User: The target is a PemK-like, MazF-like toxin of a type II toxin-antitoxin system, from the FCB group of bacteria. The binder is a 67-residue minibinder.

Target sequence: MEDKNGVLAKLHDEVCVVKYAEDLHVGDIIYVQLDSADGINTQGYPTRLKYVVVSGAKSDRKQIAAVLINSENDYSNDPEWQNEQYLLSQKNYADFLEYDSWLDCFEIKELKVRKIVARKAEKKGCLNNYDLRVMMQKLKDSEFIDEHLKKVYGINSFELPEN

Starting binder: MGIVSLLISEGQSPSEKIETIREALKALHEIVRILVKSGKMTPEARRILKEEFKEFREKLPELHEQQ

Predicted starting complex, target first:
Amino acid sequence: MEDKNGVLAKLHDEVCVVKYAEDLHVGDIIYVQLDSADGINTQGYPTRLKYVVVSGAKSDRKQIAAVLINSENDYSNDPEWQNEQYLLSQKNYADFLEYDSWLDCFEIKELKVRKIVARKAEKKGCLNNYDLRVMMQKLKDSEFIDEHLKKVYGINSFELPEN
Amino acid sequence: MGIVSLLISEGQSPSEKIETIREALKALHEIVRILVKSGKMTPEARRILKEEFKEFREKLPELHEQQ
Repeated sequence: MEDKNGVLAKLHDEVCVVKYAEDLHVGDIIYVQLDSADGINTQGYPTRLKYVVVSGAKSDRKQIAAVLINSENDYSNDPEWQNEQYLLSQKNYADFLEYDSWLDCFEIKELKVRKIVARKAEKKGCLNNYDLRVMMQKLKDSEFIDEHLKKVYGINSFELPEN
Repeated sequence: MGIVSLLISEGQSPSEKIETIREALKALHEIVRILVKSGKMTPEARRILKEEFKEFREKLPELHEQQ
């Protein structure tokens, strides 16, 4: 009973993690509950639903880098920090975005795929090629992101197809 | 002379220093967000914060090489 439930549940969870990791790609937009350990303000709740864009993965693909999508750009009057924000036009993502939104390229969030699976994240779509190129270039060029993180998540080596 | 030298000590291992610096970097990002959102980001604060980011950016590769 206990042995049976524990073993089967662990095998199921591991298969789900592997399957999900194989299907995640840079540019994918997922909708997932995040907590304060993920570096977001949960406003007093245990978790908060956020749209994030996959921006990289470690070599074992069990951890990913993600960029938050926010409905507001609090940096609009601050040119130094505004350069790290990128406008996503709502009309290009109308299936799930209610407003023009901002990629917060100021910081990368590190997420475990196991957490994403456990939180039953929904894949909502992906960035178009133009927006993906801009996001990845901003991350690669950023002065505010740990260079080691860029390396281990493959951000520095990300290659966009030539047009 | 910056905040980086205040946060790490010679008694820490390279991995302990890296973890300390990365946590400080997360805090630095949050400080920027708070100051901007509250309207309290001054030109001097901006200059200081940008210099602190530069110090973190330059220190972390050194520490990773020591691992």

Where do they meet?

Expert: The binder's second and third helices cover a site where the target's aromatic Y75, W81, F106 and F144 lie among acidic residues, including D78, E80, D104, E107 and D146. All structures and shifts in binding described here are computed, not measured.

User: What does R22K do in the first round?

Expert: It ranks lower, so the starting design remains the running best. Binder R22, in helix 2, only grazes target E110, D146 and L149, yet the lysine variant cannot be placed reliably. The charge is conserved, so arginine's reach or broader tip may matter.

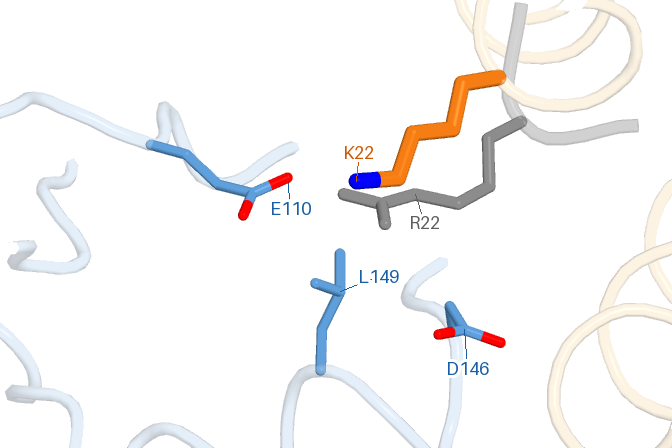
R22K near target E110, D146 and L149, with the old side chain gray, the new one orange and target residues blue. Here and below, any dashes link polar atoms that lie close in one sampled model; the text goes by what most predictions agree on, which may be fewer bonds.

User: What about L25Q, H29F, K50S and H64N together?

Expert: Predicted affinity decreases sharply, and the set is dropped. Originally, binder H29 hydrogen-bonds to the backbone of target F106 and F144, while binder K50 pairs with target E80. Binder H64 rests against target H148, and L25 brushes target F144 and D146. The variant has no dependable placement. Phenylalanine cannot make histidine's hydrogen bonds and serine cannot form a salt bridge, but the blame cannot be assigned to one change.

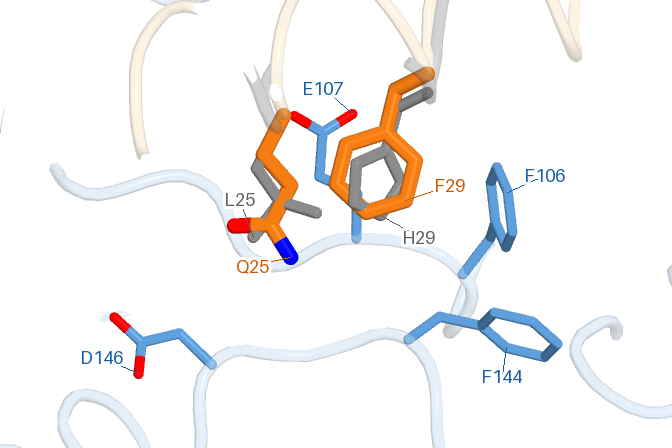
H29F and L25Q laid onto the earlier pose, beside target F106, E107, F144 and D146.

User: How does R33K fare?

Expert: It is predicted to bind worse, so arginine stays. From helix 2, binder R33 hydrogen-bonds to target Y75 and forms salt bridges with D104 and E107. Lysine leaves the binding pose uncertain, perhaps because its single amino group cannot reproduce that network.

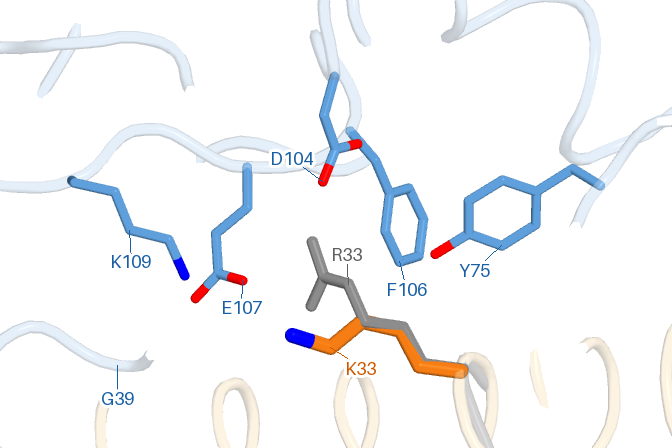
R33K laid onto the earlier pose, near target Y75, D104, F106, E107 and K109.

User: And S9N?

Expert: The ranking is essentially unchanged, and the change is not adopted. Neither serine nor asparagine in this binder loop keeps contact with the target.

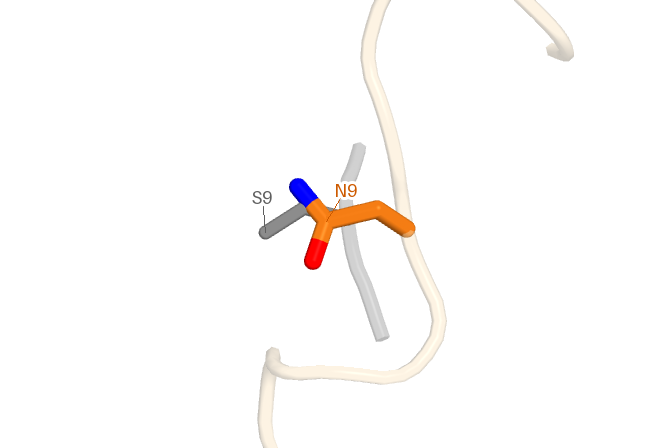
S9N, with no target residue close enough to draw.

User: What happens with R33D?

Expert: It ranks far lower and is discarded. The variant has no reliable pose. Aspartate would put a negative charge where arginine pairs with target D104 and E107, plausibly turning attraction into repulsion.

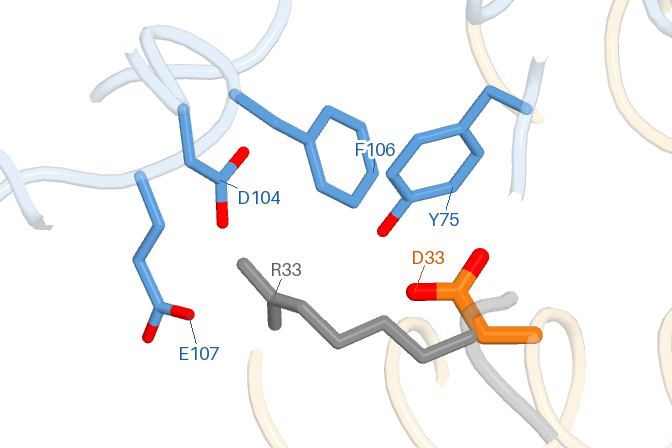
R33D laid onto the earlier pose, beside target Y75, D104, F106 and E107.

User: What does V32R do?

Expert: The design is predicted to bind much worse, so valine remains. Binder V32, in helix 2, nestles against target W81 and F106. With arginine, no convincing arrangement emerges. A long, charged side chain probably fits poorly in this small, nonpolar space.

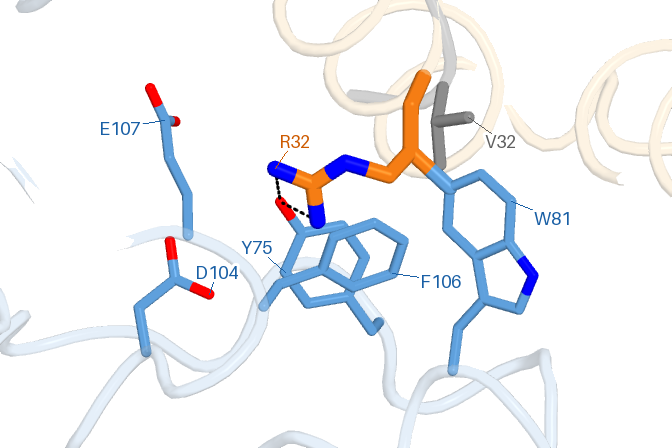
V32R among target Y75, W81, D104, F106 and E107.

User: How about P61T?

Expert: Predicted affinity increases greatly, making this the running best. Binder P61 has no lasting target contact, and threonine only brushes target E147, which hardly explains the gain. Proline lacks the backbone hydrogen that helices use for bonding, so replacing it may steady helix 3 around the binder's contact residues L60 and H64.

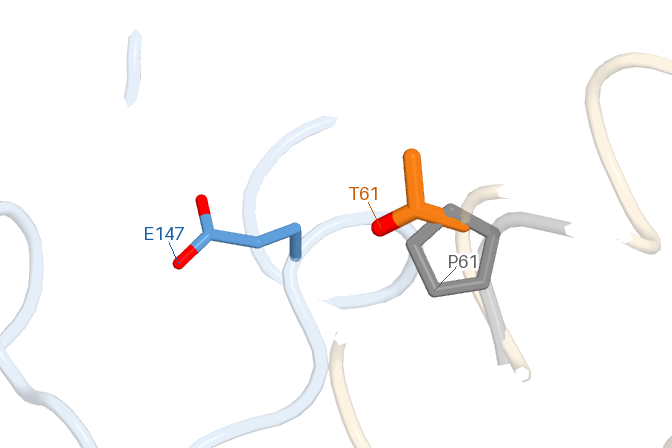
P61T beside target E147.

User: With T61 in place, what do L25M, H29Q, E58A and H64Y do?

Expert: Together they rank far lower and are not kept. Binder Q29 retains the hydrogen bond to target F144's backbone but loses the one to F106. Binder M25 meets target D146 more lightly than leucine does in the running best, Y64 still lies against target H148, and position 58 stays out of contact. Binder R57 also loses a salt bridge to target E147. The missing backbone bond is a plausible cause, though it is not isolated.

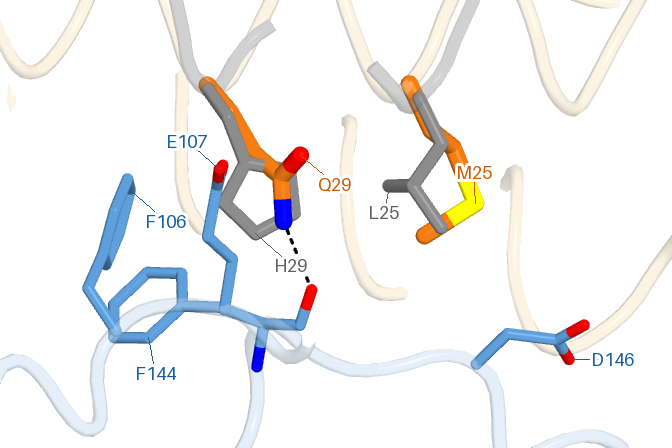
H29Q and L25M near target F106, E107, F144 and D146.

User: What about H64D alone?

Expert: Predicted affinity decreases steeply, so histidine stays. Aspartate keeps the contact with target H148 and adds a hydrogen bond to it, while binder R22 also reaches that residue. These contacts do not explain the loss, although extra negative charge near target D146 may be unfavorable.

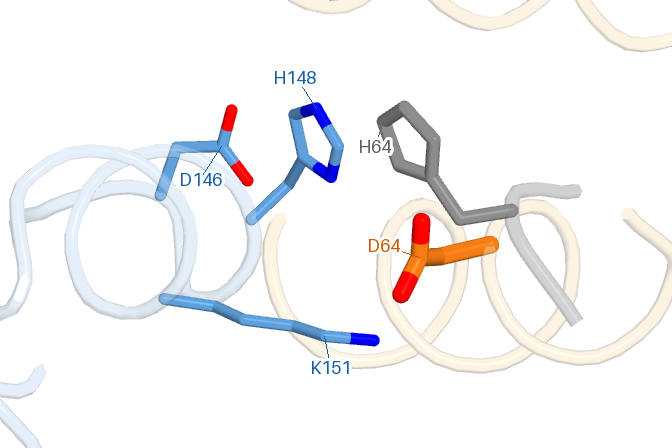
H64D near target D146, H148 and K151.

User: And M1Q?

Expert: It ranks about level with the running best, which stands. The binder's first residue has no persistent target contact with either side chain.

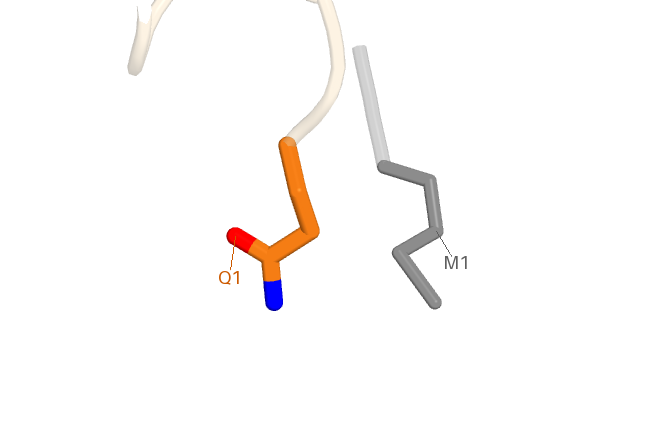
M1Q, with no target residue near enough to show.

User: What comes of combining S9N, R33L, E58A and E65A?

Expert: This round's design is predicted to bind far worse and is set aside. Binder L33 lies against target D74 and Y75, without arginine's hydrogen bond to Y75 or its salt bridges to D104 and E107. Binder positions 9, 58 and 65 lack steady contacts before and after, so R33L is the likeliest cause, though indirect effects remain possible.

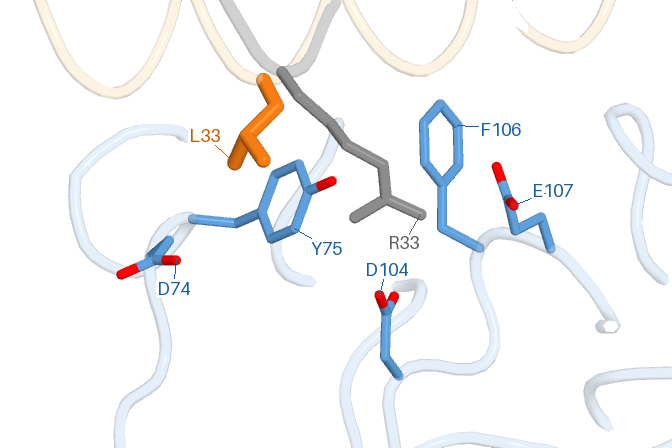
R33L among target D74, Y75, D104, F106 and E107.

User: How does L60V compare?

Expert: It ranks much lower, and leucine is retained. Both side chains touch target D146. Binder R57 gains contact with that residue and H64 gains a hydrogen bond to target H148, while binder R46 loses touch with target W81. The contacts offer no clear explanation, but valine branches next to the backbone, which may suit helix 3 less well.

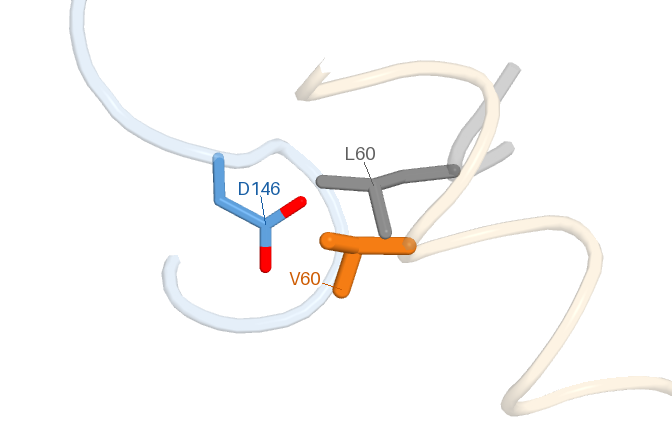
L60V beside target D146.

User: What does R46A do?

Expert: There is a large decrease in predicted affinity, so arginine stays. Binder R46, in helix 3, forms a salt bridge with target D78 and lies along E80 and W81. Alanine has neither the charge nor the reach, which may be why the variant cannot be positioned with confidence.

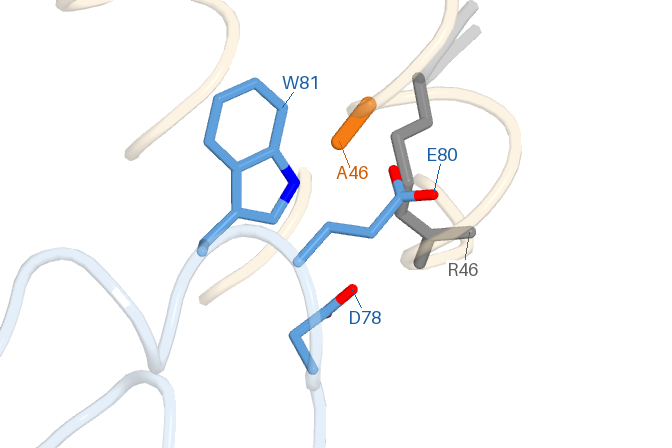
R46A laid onto the earlier pose, near target D78, E80 and W81.

User: What about S9N, T20I, L25M and E30V together?

Expert: The combination is predicted to bind better and becomes the running best. Binder position 25 shifts from target D146 to I145, a natural nonpolar partner for methionine. The other changed positions make no steady contact, and binder R57 loses its salt bridge to target E147. Removing E30's negative charge might also help near this acidic site, but no single change can take the credit.

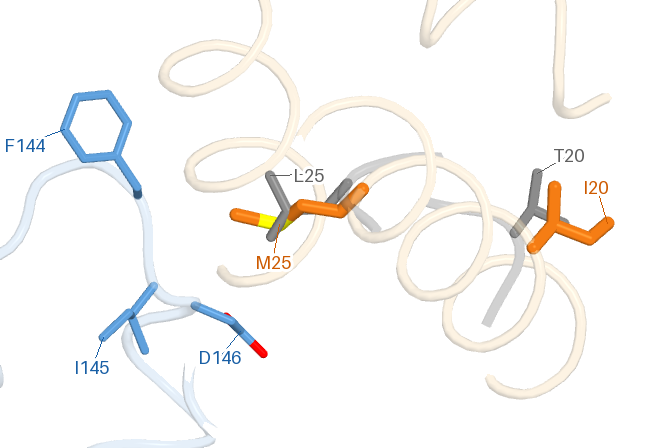
L25M and T20I, with target F144, I145 and D146.

User: How does R33K fare on this background?

Expert: Predicted affinity is about the same, and the running best keeps arginine. Lysine gives up the salt bridges to target D104 and E107 and the hydrogen bond to Y75, but rests against Y75 and pairs with D74. Binder K37 pairs with target D74 too. These new bridges may compensate, suggesting that the cost of a change depends on the surrounding design.

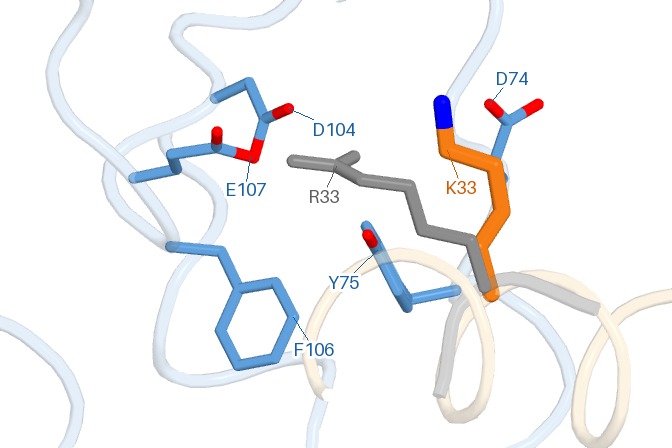
R33K among target D74, Y75, D104, F106 and E107.

User: And A27V?

Expert: It ranks higher and is carried forward as the running best. Neither residue at this helix 2 position holds contact with the target. Elsewhere, binder R33 gains contact with target W81 and binder K37 with target Y75, while binder V32, M41 and R46 lose theirs with W81. The helices may settle differently, but the reason for the gain is unclear.

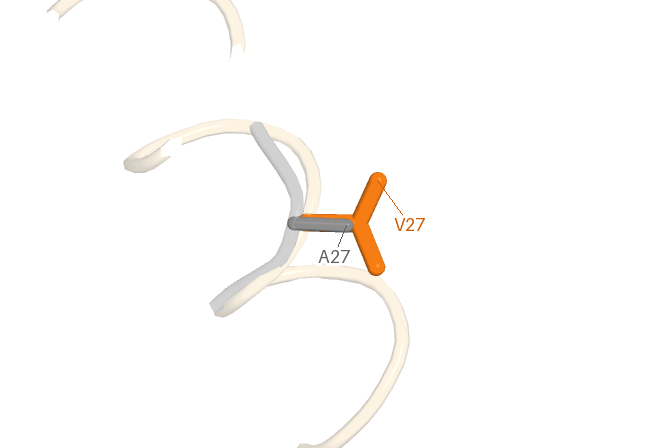
A27V, with no target residue within drawing range.

User: What happens with L60I?

Expert: It is predicted to bind much worse, so leucine stays. Isoleucine still meets target D146, but binder M25 loses target I145, and binder V32 replaces R33 against target W81. Binder R22 and R33 gain hydrogen bonds to target H148 and Y75, respectively. These mixed shifts settle little. Like valine, isoleucine branches next to the backbone, suggesting that shape matters here as well as hydrophobicity.

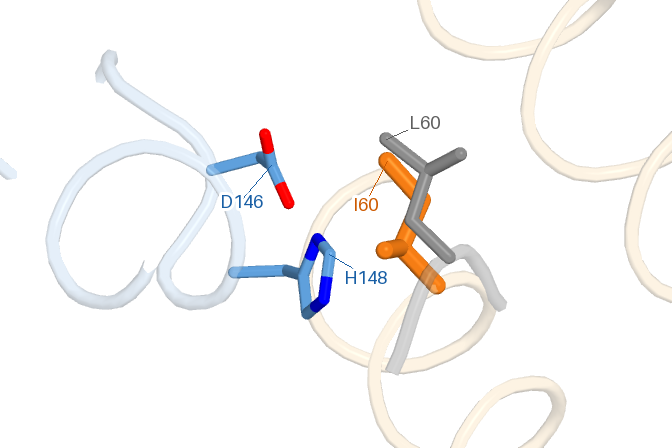
L60I near target D146 and H148.

User: Which design is best overall?

Expert: The one carrying S9N, T20I, L25M, A27V, E30V and P61T. It ranks far higher than the start, and its interface is predicted with confidence.

Final binder: MGIVSLLINEGQSPSEKIEIIREAMKVLHVIVRILVKSGKMTPEARRILKEEFKEFREKLTELHEQQ

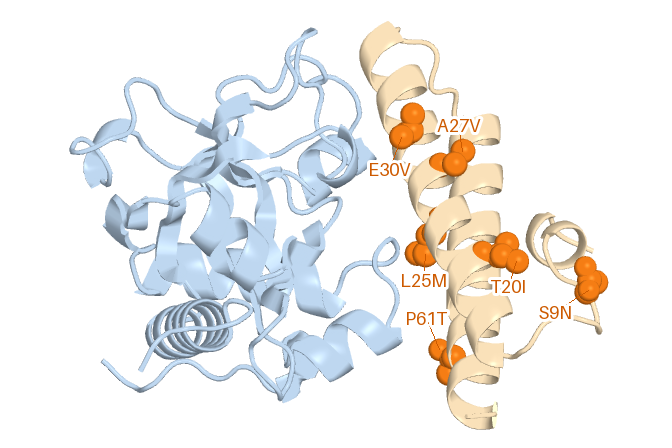
The final complex, with the target pale blue, the binder pale orange and side chains that differ from the start as orange spheres.

User: What does this target want from a binder?

Expert: The predictions favor positive side chains facing its acidic residues. Binder R33 pairs with target D104 and E107, R46 with target D78, R22 with target E110, and K50 with target E80 and E143. Arginine is preferred at binder position 22 and is the safer choice at 33, where lysine matches it in only one background.

For the aromatic patch, they favor a compact, nonpolar binder V32 against target F106, alongside binder H29 bonding to the backbone of target F106 and F144, although H29 is only changed in combinations. Binder V36 and F53 add nonpolar contacts, with no alternatives tested. Farther along, binder M25, L60 and H64 cover target I145, D146 and H148. Threonine is favored over proline at binder position 61, and valine over alanine at 27, despite little or no direct contact.

In the binder, the predictions argue against aspartate at 33 or 64, arginine at 32, valine or isoleucine at 60, and removing the long, positive side chain at 33 or 46.